# Designing a Minibinder for a STAS/SEC14 Domain: Substitutions at a Helix-and-Strand Surface

The surface covered by this binder has two main parts. One is a target helix presenting leucine, isoleucine and phenylalanine side chains; the other is a nearby strand whose backbone can pair with a strand of the binder. Charged and polar residues lie around them. The target is a STAS/SEC14 domain-containing protein from Flavobacteriaceae, and the binder is a 72-residue minibinder. Every structure and outcome below was computed, not measured, and any of them could be mistaken.

Target sequence: MEKVYSLNFGNLIFYENYVVSIVNEGVEFKKEENDVLLQIARKHFGNIPYGFISYRMYSYSVDPMVYKESSQEENIKAIAIVSSKEVNNLSFEIEKLFFSKELQHFEQLDEAVNWIKNILDSYRPKKAI

Starting binder sequence: NRLRRRLRRRLRRRYKKNKKKNKKFLKRIKRLLKENDGGEDEDEILEKAAKDPVFVEGKDEKKLEKKLDEEE

Predicted structure:
């Protein structure tokens, strides 16, 4: 069951092992916003490894140090960016320098979800016989 | 109409401005990292470079810009 949080800086849509973030137009996404996001994620996921999907519907600015902070979050295993590749090429190159875990760009949401699930499969124990 | 044309021009200017800022940011950080041959505190270099924000463009902004260019 998905759970939706409507925050002043955007919307978070939580699934079993990933979250989709849609940041509002004109937001300055900084440590304060990231701290709120991480607090909600810890409440939702507990100790479960999870992925983060940034669905870039709107234009905004980001302090890239939030990726450094997110790298320190033990249970975040990957970040996927969903946007037009041509539009966000430069921002993605900068963001890769700050995020020390798996970071990848996709044009479609379902591609990002599949990639996240594949990475997370490596952290799931297989059922015993 | 006139409101739509004004909005289109504003969005185009913002997109170009933000693209220039991202390009300048990327050039600066790559230069700082290249000059750090000693392999010392890369985190300090990144923190110094991060005084400027990174600009993200929405999916609809790119579609709008492309459509406006085709109409010209």
């Amino acid at each position: 069951m998905e759970k939706v949080y409507s925050l002043n800086f955007g919307n978070l849509i939580f699934y079993e092992n990933y979250v989709v973030s849609i940041v509002n137009e004109g937001v300055e996404f900084k440590k304060e916003e990231n701290d709120v996001l991480l607090q909600i994620a810890r409440k939702h996921f507990g100790n479960i490894p999870y992925g983060f999907i940034s669905y870039r519907m709107y234009s905004y600015s980001v302090d890239p140090m939030v990726y450094k902070e997110s790298s320190q979050e033990e249970n975040i295993k990957a970040i996927a960016i969903v946007s037009s590749k041509e539009v966000n090429n430069l921002s993605f190159e900068i963001e890769k320098l700050f995020f020390s875990k798996e970071l990848q760009h996709f044009e479609q949401l379902d591609e990002a979800v599949n990639w996240i699930k594949n990475i997370l499969d490596s952290y799931r124990p297989k059922k015993a016989i | 109409n006139r409101l739509r044309r004004r909005l289109r021009r504003r969005l185009r200017r913002r997109y170009k401005k933000n693209k220039k800022k991202n390009k300048k940011f990327l050039k600066r950080i790559k230069r700082l990292l290249k000059e750090n041959d000693g392999g010392e505190d890369e985190d300090e270099i990144l923190e110094k470079a991060a005084k400027d924000p990174v600009f993200v463009e929405g999916k609809d902004e790119k579609k709008l810009e492309k459509k406006l260019d085709e109409e010209e």

In the starting model, binder helix 1 laid Phe25, Leu26 and Ile29 against the target helix, around Ile94, Leu97 and Phe98. Leu46 on helix 2 joined them. Binder strand residues Val54 and Val56 made backbone hydrogen bonds with target Val62 and Tyr60. Each trial below was compared with the parent sequence, meaning the best design up to that point.

## Trial 1: Phe25Met, Phe55Gln and Val56Lys

This trial combined Phe25Met on helix 1 with Phe55Gln and Val56Lys on the strand. Predicted binding was much weaker, and the parent sequence was kept. Phe25 had packed on target Pro64, Ile94 and Phe98, Phe55 on Ser61, and Val56 on Arg56 and Tyr60. The variant had no reliable modelled placement, so its new contacts are unknown. Lysine may have suffered from lying near the target's Arg56, a like charge, but the three effects cannot be separated.

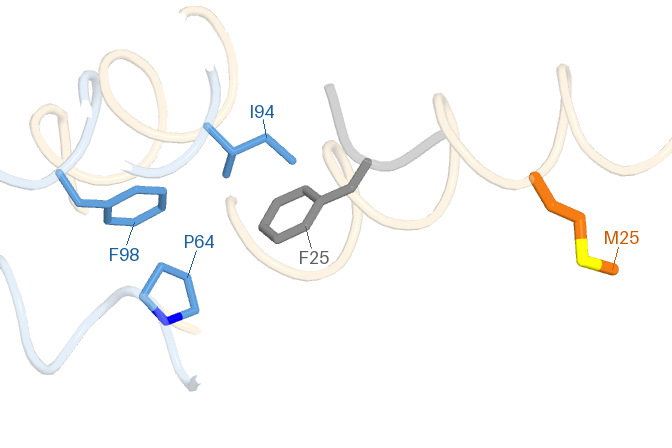
Phe25Met, with the variant laid onto the earlier pose: old side chain gray, new one orange, and target Pro64, Ile94 and Phe98 blue. Only one of the repeated predictions is pictured each time, with dashes for its possible hydrogen bonds; the text counts only contacts that most of the models share.

## Trial 2: Glu47Lys, Ala50Met and Glu57Trp

The substitutions were Glu47Lys on helix 2, and Ala50Met and Glu57Trp in loops. The variant ranked far worse than the parent sequence, which stayed in place. Glu47 had packed on target Met65, and Ala50 on Pro64, Met65 and Phe98. Glu57 had touched Val87, while its backbone bonded to Asn88. No dependable pose emerged for the variant. Methionine and tryptophan may simply have been too large for their sites, though the trial isolates neither.

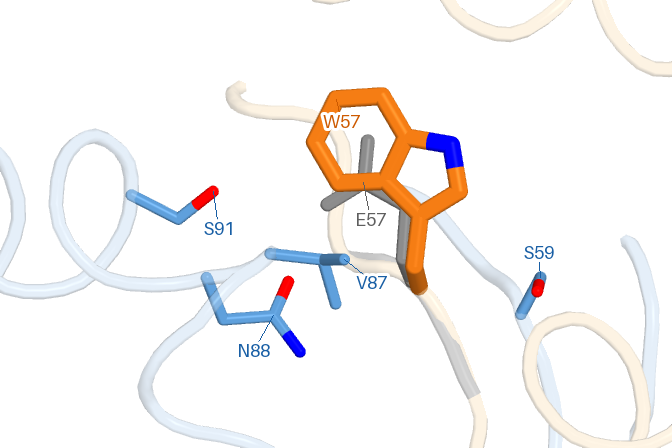
Glu57Trp, with target Ser59, Val87, Asn88 and Ser91.

## Trial 3: Asp52Tyr

Here a single loop residue changed, Asp52Tyr. The variant is predicted to bind more tightly, and it became the new parent sequence. Residue 52 made only a marginal contact with target Pro64, both before and after. Elsewhere, Val54 gained packing on Glu95, while Phe25 lost Phe98 and Ala50 lost Pro64. These contacts do not explain the gain.

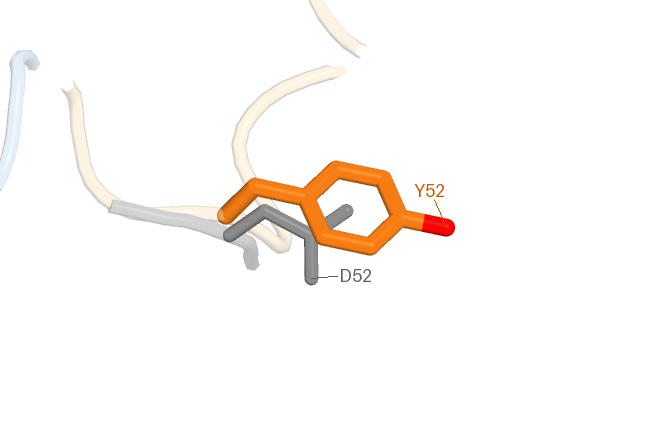
Asp52Tyr, with no target residue close enough to be drawn.

## Trial 4: Phe55Tyr, Lys59Ile and Glu65Leu

Phe55Tyr on the strand was joined by Lys59Ile and Glu65Leu on helix 3. Predicted binding was essentially unchanged, and the parent sequence was retained. Tyr55 still packed on target Ser61, and residue 65 had no steady target contact in either form. Ile59 lost the side-chain hydrogen bond to the backbone of Glu107, along with packing on Val82, but kept its backbone bonds to Arg56 and Met57. Those retained bonds may have helped to preserve the interface.

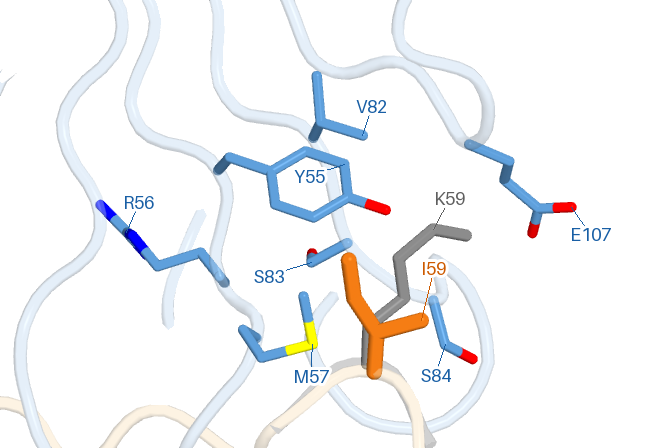
Lys59Ile, with target Tyr55, Arg56, Met57, Val82, Ser83, Ser84 and Glu107.

## Trial 5: Lys23Met, Phe25Tyr and Leu26Met

All three substitutions, Lys23Met, Phe25Tyr and Leu26Met, fell on helix 1. Together they ranked worse, so the parent sequence stood. Met23 now packed on target Leu90, which Lys23 had only grazed. Tyr25 kept Pro64 and Ile94, and Met26 added Leu90 and Leu97 to its contacts with Glu93 and Ile94. The unchanged Lys30, however, lost its salt bridge with Glu93. Losing that pairing of opposite charges may have outweighed the added packing.

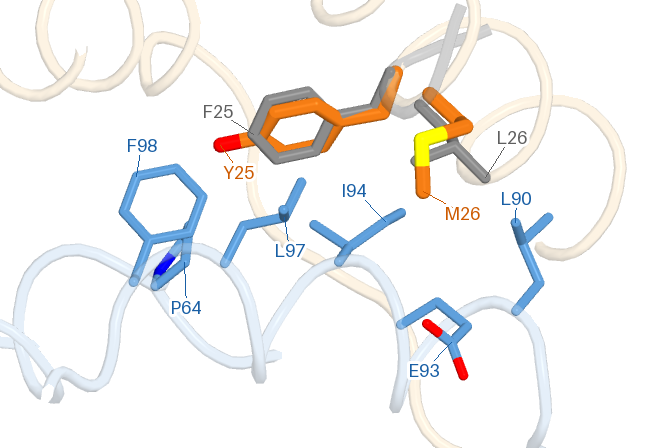
Leu26Met and Phe25Tyr, with target Pro64, Leu90, Glu93, Ile94, Leu97 and Phe98.

## Trial 6: Lys30Leu, Pro53Arg and Val54Ala

This set comprised Lys30Leu on helix 1, Pro53Arg in the loop and Val54Ala on the strand. It is predicted to bind much more weakly, and it was not carried forward. In the parent, Lys30 paired with target Glu93 and Pro53 packed on Ser61. Val54 packed on Pro64, Ser91, Ile94 and Glu95, and its backbone bonded to Val62. The variant's placement was too uncertain to read. Leucine cannot form the salt bridge, and alanine offers less surface for packing; either could have contributed.

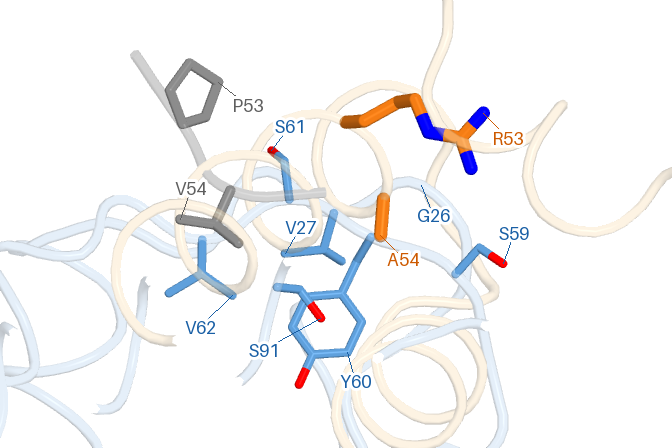
Val54Ala and Pro53Arg, with the variant laid onto the earlier pose and target Gly26, Val27, Ser59, Tyr60, Ser61, Val62 and Ser91.

## Trial 7: Lys19Trp, Leu46Glu and Glu57Trp

Lys19Trp on helix 1, Leu46Glu on helix 2 and Glu57Trp in the loop were tried together. The combination ranked far worse, leaving the parent sequence unchanged. Lys19 had only brushed target Leu90, whereas Leu46 had packed on Leu97 and Phe98. Glu57 had hydrogen-bonded to Ser59, with its backbone bonded to Asn88. No new contacts could be read with confidence. A charged glutamate facing Leu97 and Phe98 is a plausible problem, but not an isolated one.

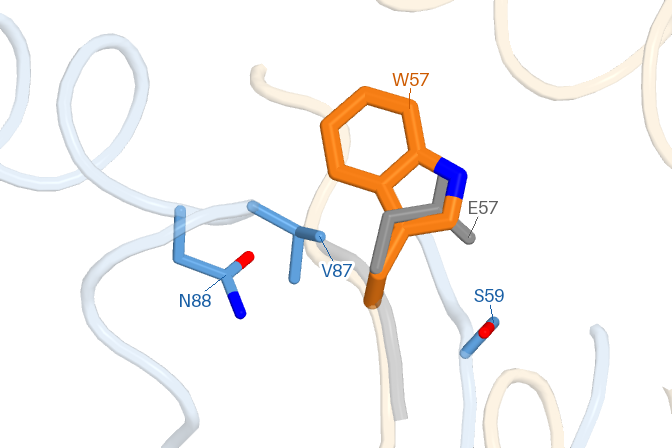
Glu57Trp, with target Ser59, Val87 and Asn88.

## Trial 8: Glu57Asp

Glu57Asp, in the loop after the strand, was tested alone. Predicted binding was weaker, and the parent sequence was kept. Asp57 retained the backbone bond to target Asn88 and packed on Val87, but the hydrogen bond to Ser59 disappeared. Aspartate carries the same charge on a shorter side chain, so reach is the likely difference.

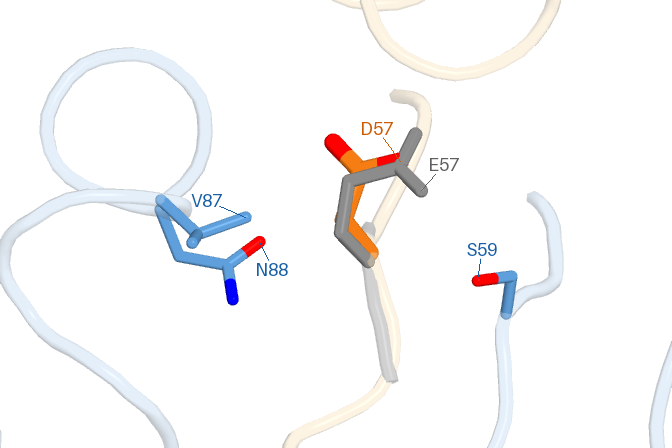
Glu57Asp, with target Ser59, Val87 and Asn88.

## Trial 9: Arg14Lys, Phe25Met and Tyr52Asp

Arg14Lys and Phe25Met on helix 1 accompanied Tyr52Asp in the loop, which restored the starting residue there. This variant ranked worse and was set aside. Lys14 kept the salt bridge with target Glu25, and Met25 still packed on Pro64 and Ile94. Position 52 remained a marginal neighbor of Pro64. Ala50 gained packing on Pro64 while Val54 lost Glu95, so the contacts give no clear reason for the decline.

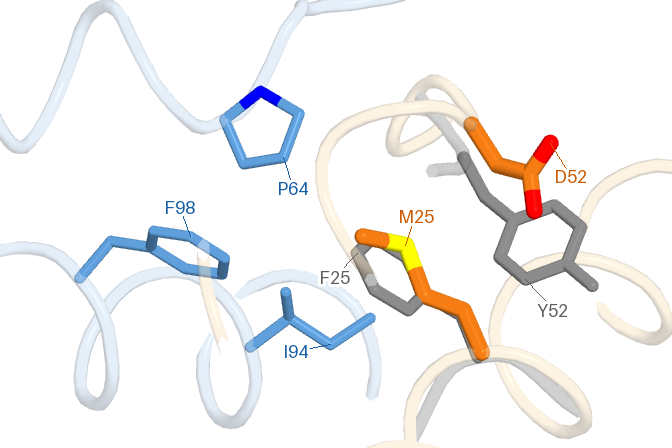
Phe25Met and Tyr52Asp, with target Pro64, Ile94 and Phe98.

## Trial 10: Val54Lys

The lone substitution was Val54Lys, in the middle of the binder's strand. It is predicted to bind much more weakly, and the parent sequence remained. Val54 had packed on target Pro64, Ser91, Ile94 and Glu95 while its backbone bonded to Val62. The variant could not be placed with confidence. A long, charged side chain probably fits poorly beside Pro64 and Ile94, even with acidic Glu95 close by.

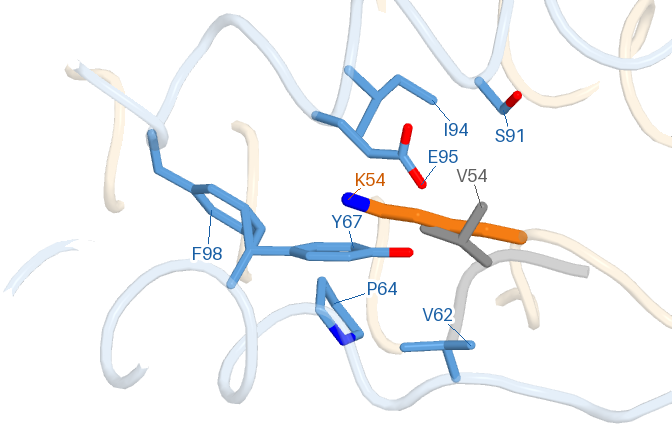
Val54Lys, with target Val62, Pro64, Tyr67, Ser91, Ile94, Glu95 and Phe98.

## Trial 11: Glu42Lys, Glu61Ser and Lys62Val

Glu42Lys on helix 2 was combined with Glu61Ser and Lys62Val on helix 3. The trio ranked better and became the new parent sequence. Ser61 formed a hydrogen bond to target Ser59, which Glu61 had only approached. Val62 came lightly against Ser84 and Val87, where Lys62 had made no steady contact, and Lys42 just reached Leu97. Glu57 also gained packing on Val87. The small polar serine and nonpolar valine plausibly suit their neighbors, but the gain belongs to the set.

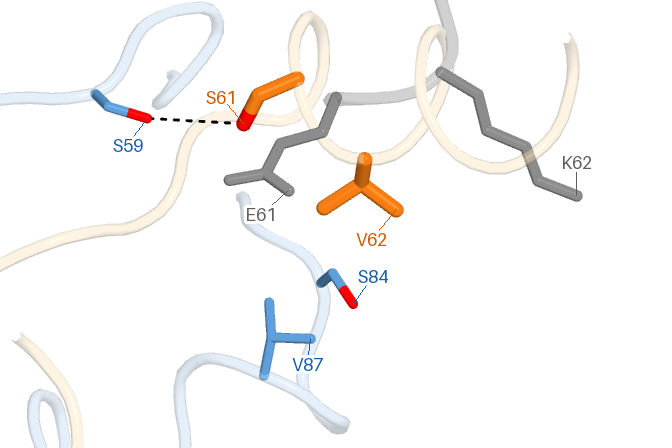
Glu61Ser and Lys62Val, with target Ser59, Ser84 and Val87.

## Trial 12: Leu26Phe, Ile29Met and Lys59Arg

Leu26Phe and Ile29Met on helix 1 were paired with Lys59Arg on helix 3. Predicted binding was much weaker, and the parent sequence held. Phe26 exchanged target Glu93 for Leu90 while keeping Ile94, and Met29 kept Leu97 and Phe98. Arg59 lost packing on Val82 and Ser83 but gained a hydrogen bond to Tyr55, and it still bonded to the backbone of Glu107. So large a loss is not explained by these contacts.

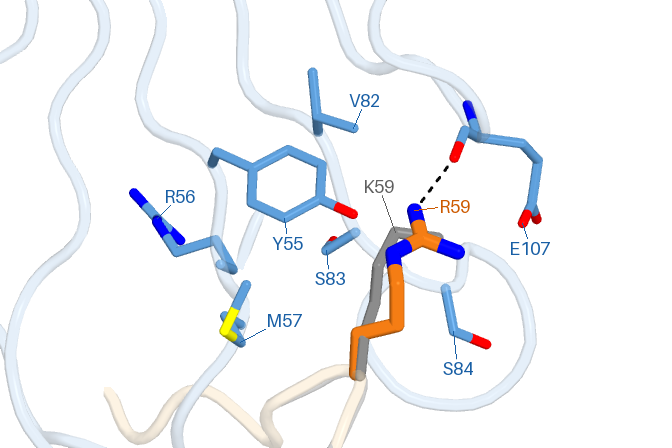
Lys59Arg, with target Tyr55, Arg56, Met57, Val82, Ser83, Ser84 and Glu107.

## Trial 13: Lys23Phe, Ile29Glu and Lys42Phe

Helix 1 received Lys23Phe and Ile29Glu, and helix 2 received Lys42Phe. The variant ranked far worse and was not adopted. Ile29 had packed on target Leu97 and Phe98, while Lys23 and Lys42 had only grazed Leu90 and Leu97. No trustworthy pose was obtained. Glutamate's charge is ill suited to the greasy surface at position 29, a likely but unisolated cause.

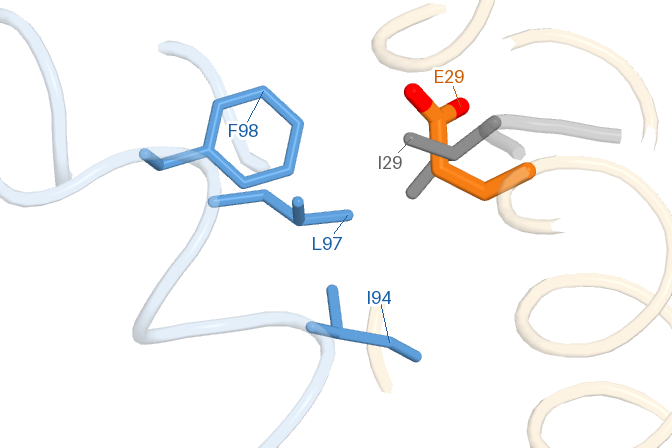
Ile29Glu, with target Ile94, Leu97 and Phe98.

## Trial 14: Leu46Ile

Only helix 2 changed, through Leu46Ile. Predicted binding was weaker, and the parent sequence stayed. Ile46 still packed on target Leu97 and Phe98. Phe25 even gained Phe98, and Glu47 gained Lys68. The contact pattern therefore does not account for the loss; a subtle difference in side-chain shape is one possibility.

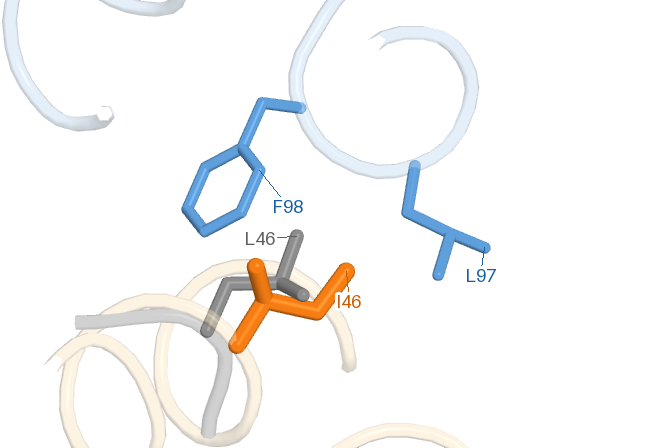
Leu46Ile, with target Leu97 and Phe98.

## Trial 15: Lys19Leu, Glu47Leu and Val56Lys

Lys19Leu on helix 1, Glu47Leu on helix 2 and Val56Lys on the strand were introduced together. They are predicted to bind much more weakly, and the parent sequence was retained. Lys19 had packed on target Leu90, Glu47 on Met65 and Val56 on Arg56, with a backbone pairing to Tyr60. The new arrangement could not be modelled reliably. As in the first trial, Lys56 would bring a positive charge near the target's Arg56, a possible source of repulsion.

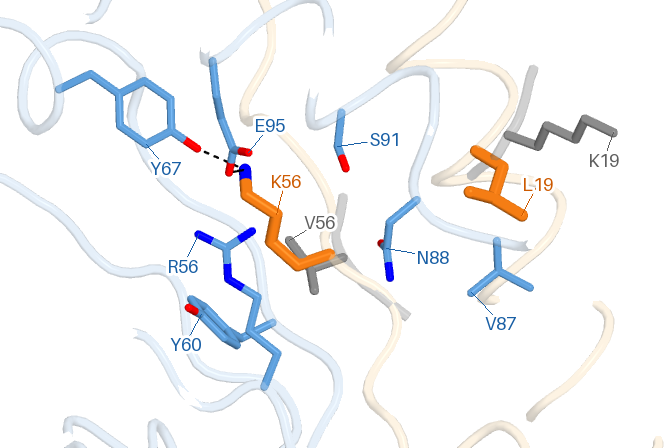
Val56Lys and Lys19Leu, with target Arg56, Tyr60, Tyr67, Val87, Asn88, Ser91 and Glu95.

## Trial 16: Tyr15Ile, Lys20Arg and Asp60Glu

Tyr15Ile and Lys20Arg on helix 1 joined Asp60Glu on helix 3. This combination is predicted to bind more tightly, and it became the parent sequence. Tyr15 had packed on target Val87, which Ile15 touched only lightly. Residue 20 had no steady target contact in either form. Glu60 preserved the backbone bond to Met57 and the packing on Met57 and Tyr58. The contacts do not reveal where the improvement came from.

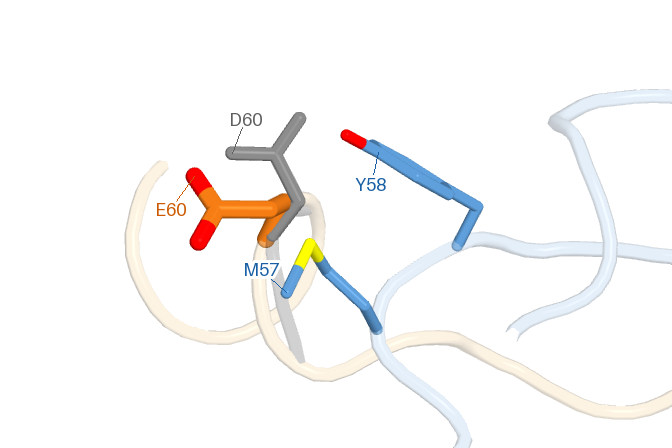
Asp60Glu, with target Met57 and Tyr58.

## Trial 17: Pro53Gln, Val54Leu and Glu57Ser

Pro53Gln, Val54Leu and Glu57Ser changed the strand and the loops on either side of it. The variant ranked far worse, so the parent sequence was kept. Gln53 packed on target Ser61 and Val62. Leu54 kept its backbone bond to Val62 but lost Ser91. Ser57 lost both the hydrogen bond to Ser59 and the packing on Val87, retaining only the backbone bond to Asn88. Serine's shorter side chain may explain part of the decline, consistent with Glu57Asp.

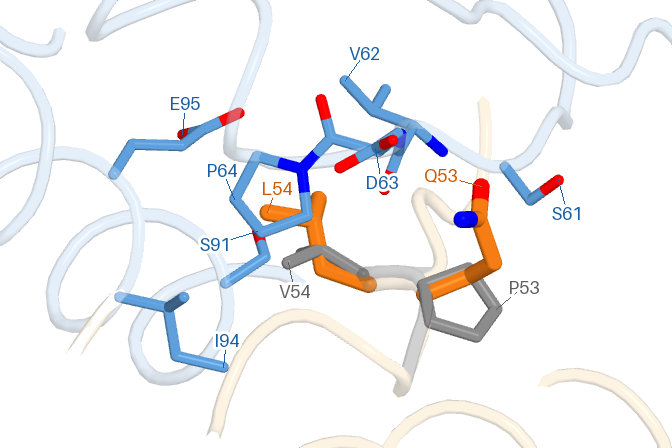
Val54Leu and Pro53Gln, with target Ser61, Val62, Asp63, Pro64, Ser91, Ile94 and Glu95.

## Trial 18: Val56Ile, Glu57Lys and Val62Ala

Val56Ile on the strand, Glu57Lys in the loop and Val62Ala on helix 3 formed the set. Predicted binding was much weaker, and the variant was rejected. Ile56 kept its backbone pairing and added packing on target Tyr60. Lys57 kept Val87 and Asn88 but lost the bond to Ser59, and Ala62 only lightly touched Ser84 and Val87. Alanine's smaller side chain and the missing bond are possible contributors.

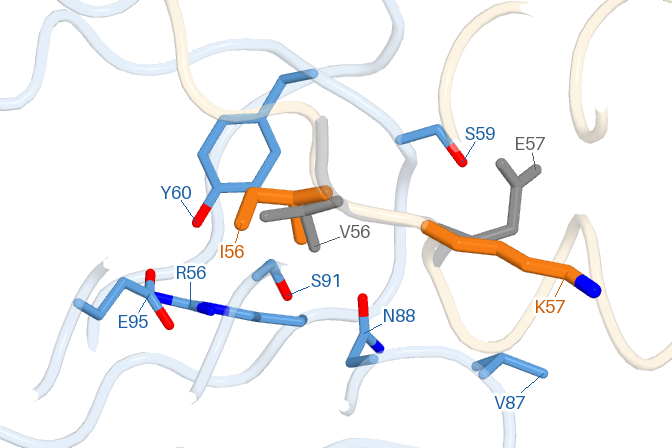
Val56Ile and Glu57Lys, with target Arg56, Ser59, Tyr60, Val87, Asn88, Ser91 and Glu95.

## The final design

The best design was the parent sequence set in the Tyr15Ile, Lys20Arg and Asp60Glu trial. It also carries Asp52Tyr, Glu42Lys, Glu61Ser and Lys62Val, and is predicted to bind much more tightly than the starting binder.

Final binder sequence: NRLRRRLRRRLRRRIKKNKRKNKKFLKRIKRLLKENDGGEDKDEILEKAAKYPVFVEGKESVKLEKKLDEEE

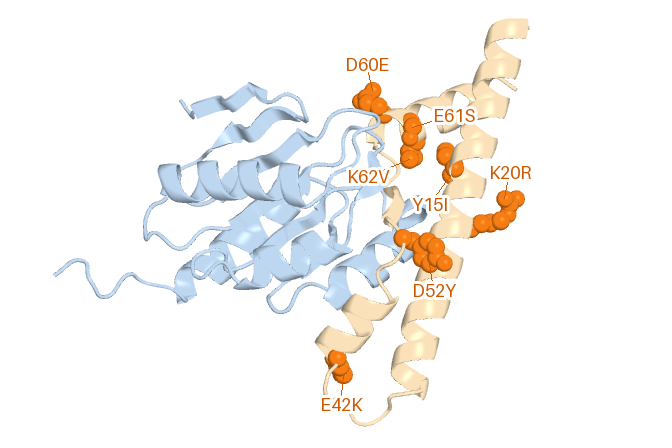
The whole final complex, with the target pale blue, the binder pale orange and the side chains that differ from the start shown as orange spheres.

## What this target wants from a binder

The predictions favor a nonpolar face at binder positions 25, 26, 29 and 46, set against target Pro64, Ile94, Leu97 and Phe98. Keep Leu46: even isoleucine alone ranked worse. Phenylalanine, leucine and isoleucine are the best-supported choices at 25, 26 and 29, although their replacements were always tested in combinations. Avoid placing charge on this face.

On the strand, keep Val54. Lysine alone was strongly unfavorable there, while alanine and leucine failed only in company. Val56 is also the safer choice, with the same caution about combined substitutions. Position 55 appears to tolerate tyrosine.

At position 57, glutamate is favored for its reach to target Ser59; shortening it to aspartate weakened predicted binding. Lys30 and Arg14 offer charges that complement target Glu93 and Glu25. Ser61 and Val62 are reasonable choices near Ser59 and Val87, though they improved the ranking only as part of a set.

Finally, Tyr52 is favored despite making little target contact, and Leu46Ile ranked worse despite keeping its contacts. A contact list is a guide to this interface, not a full account of it.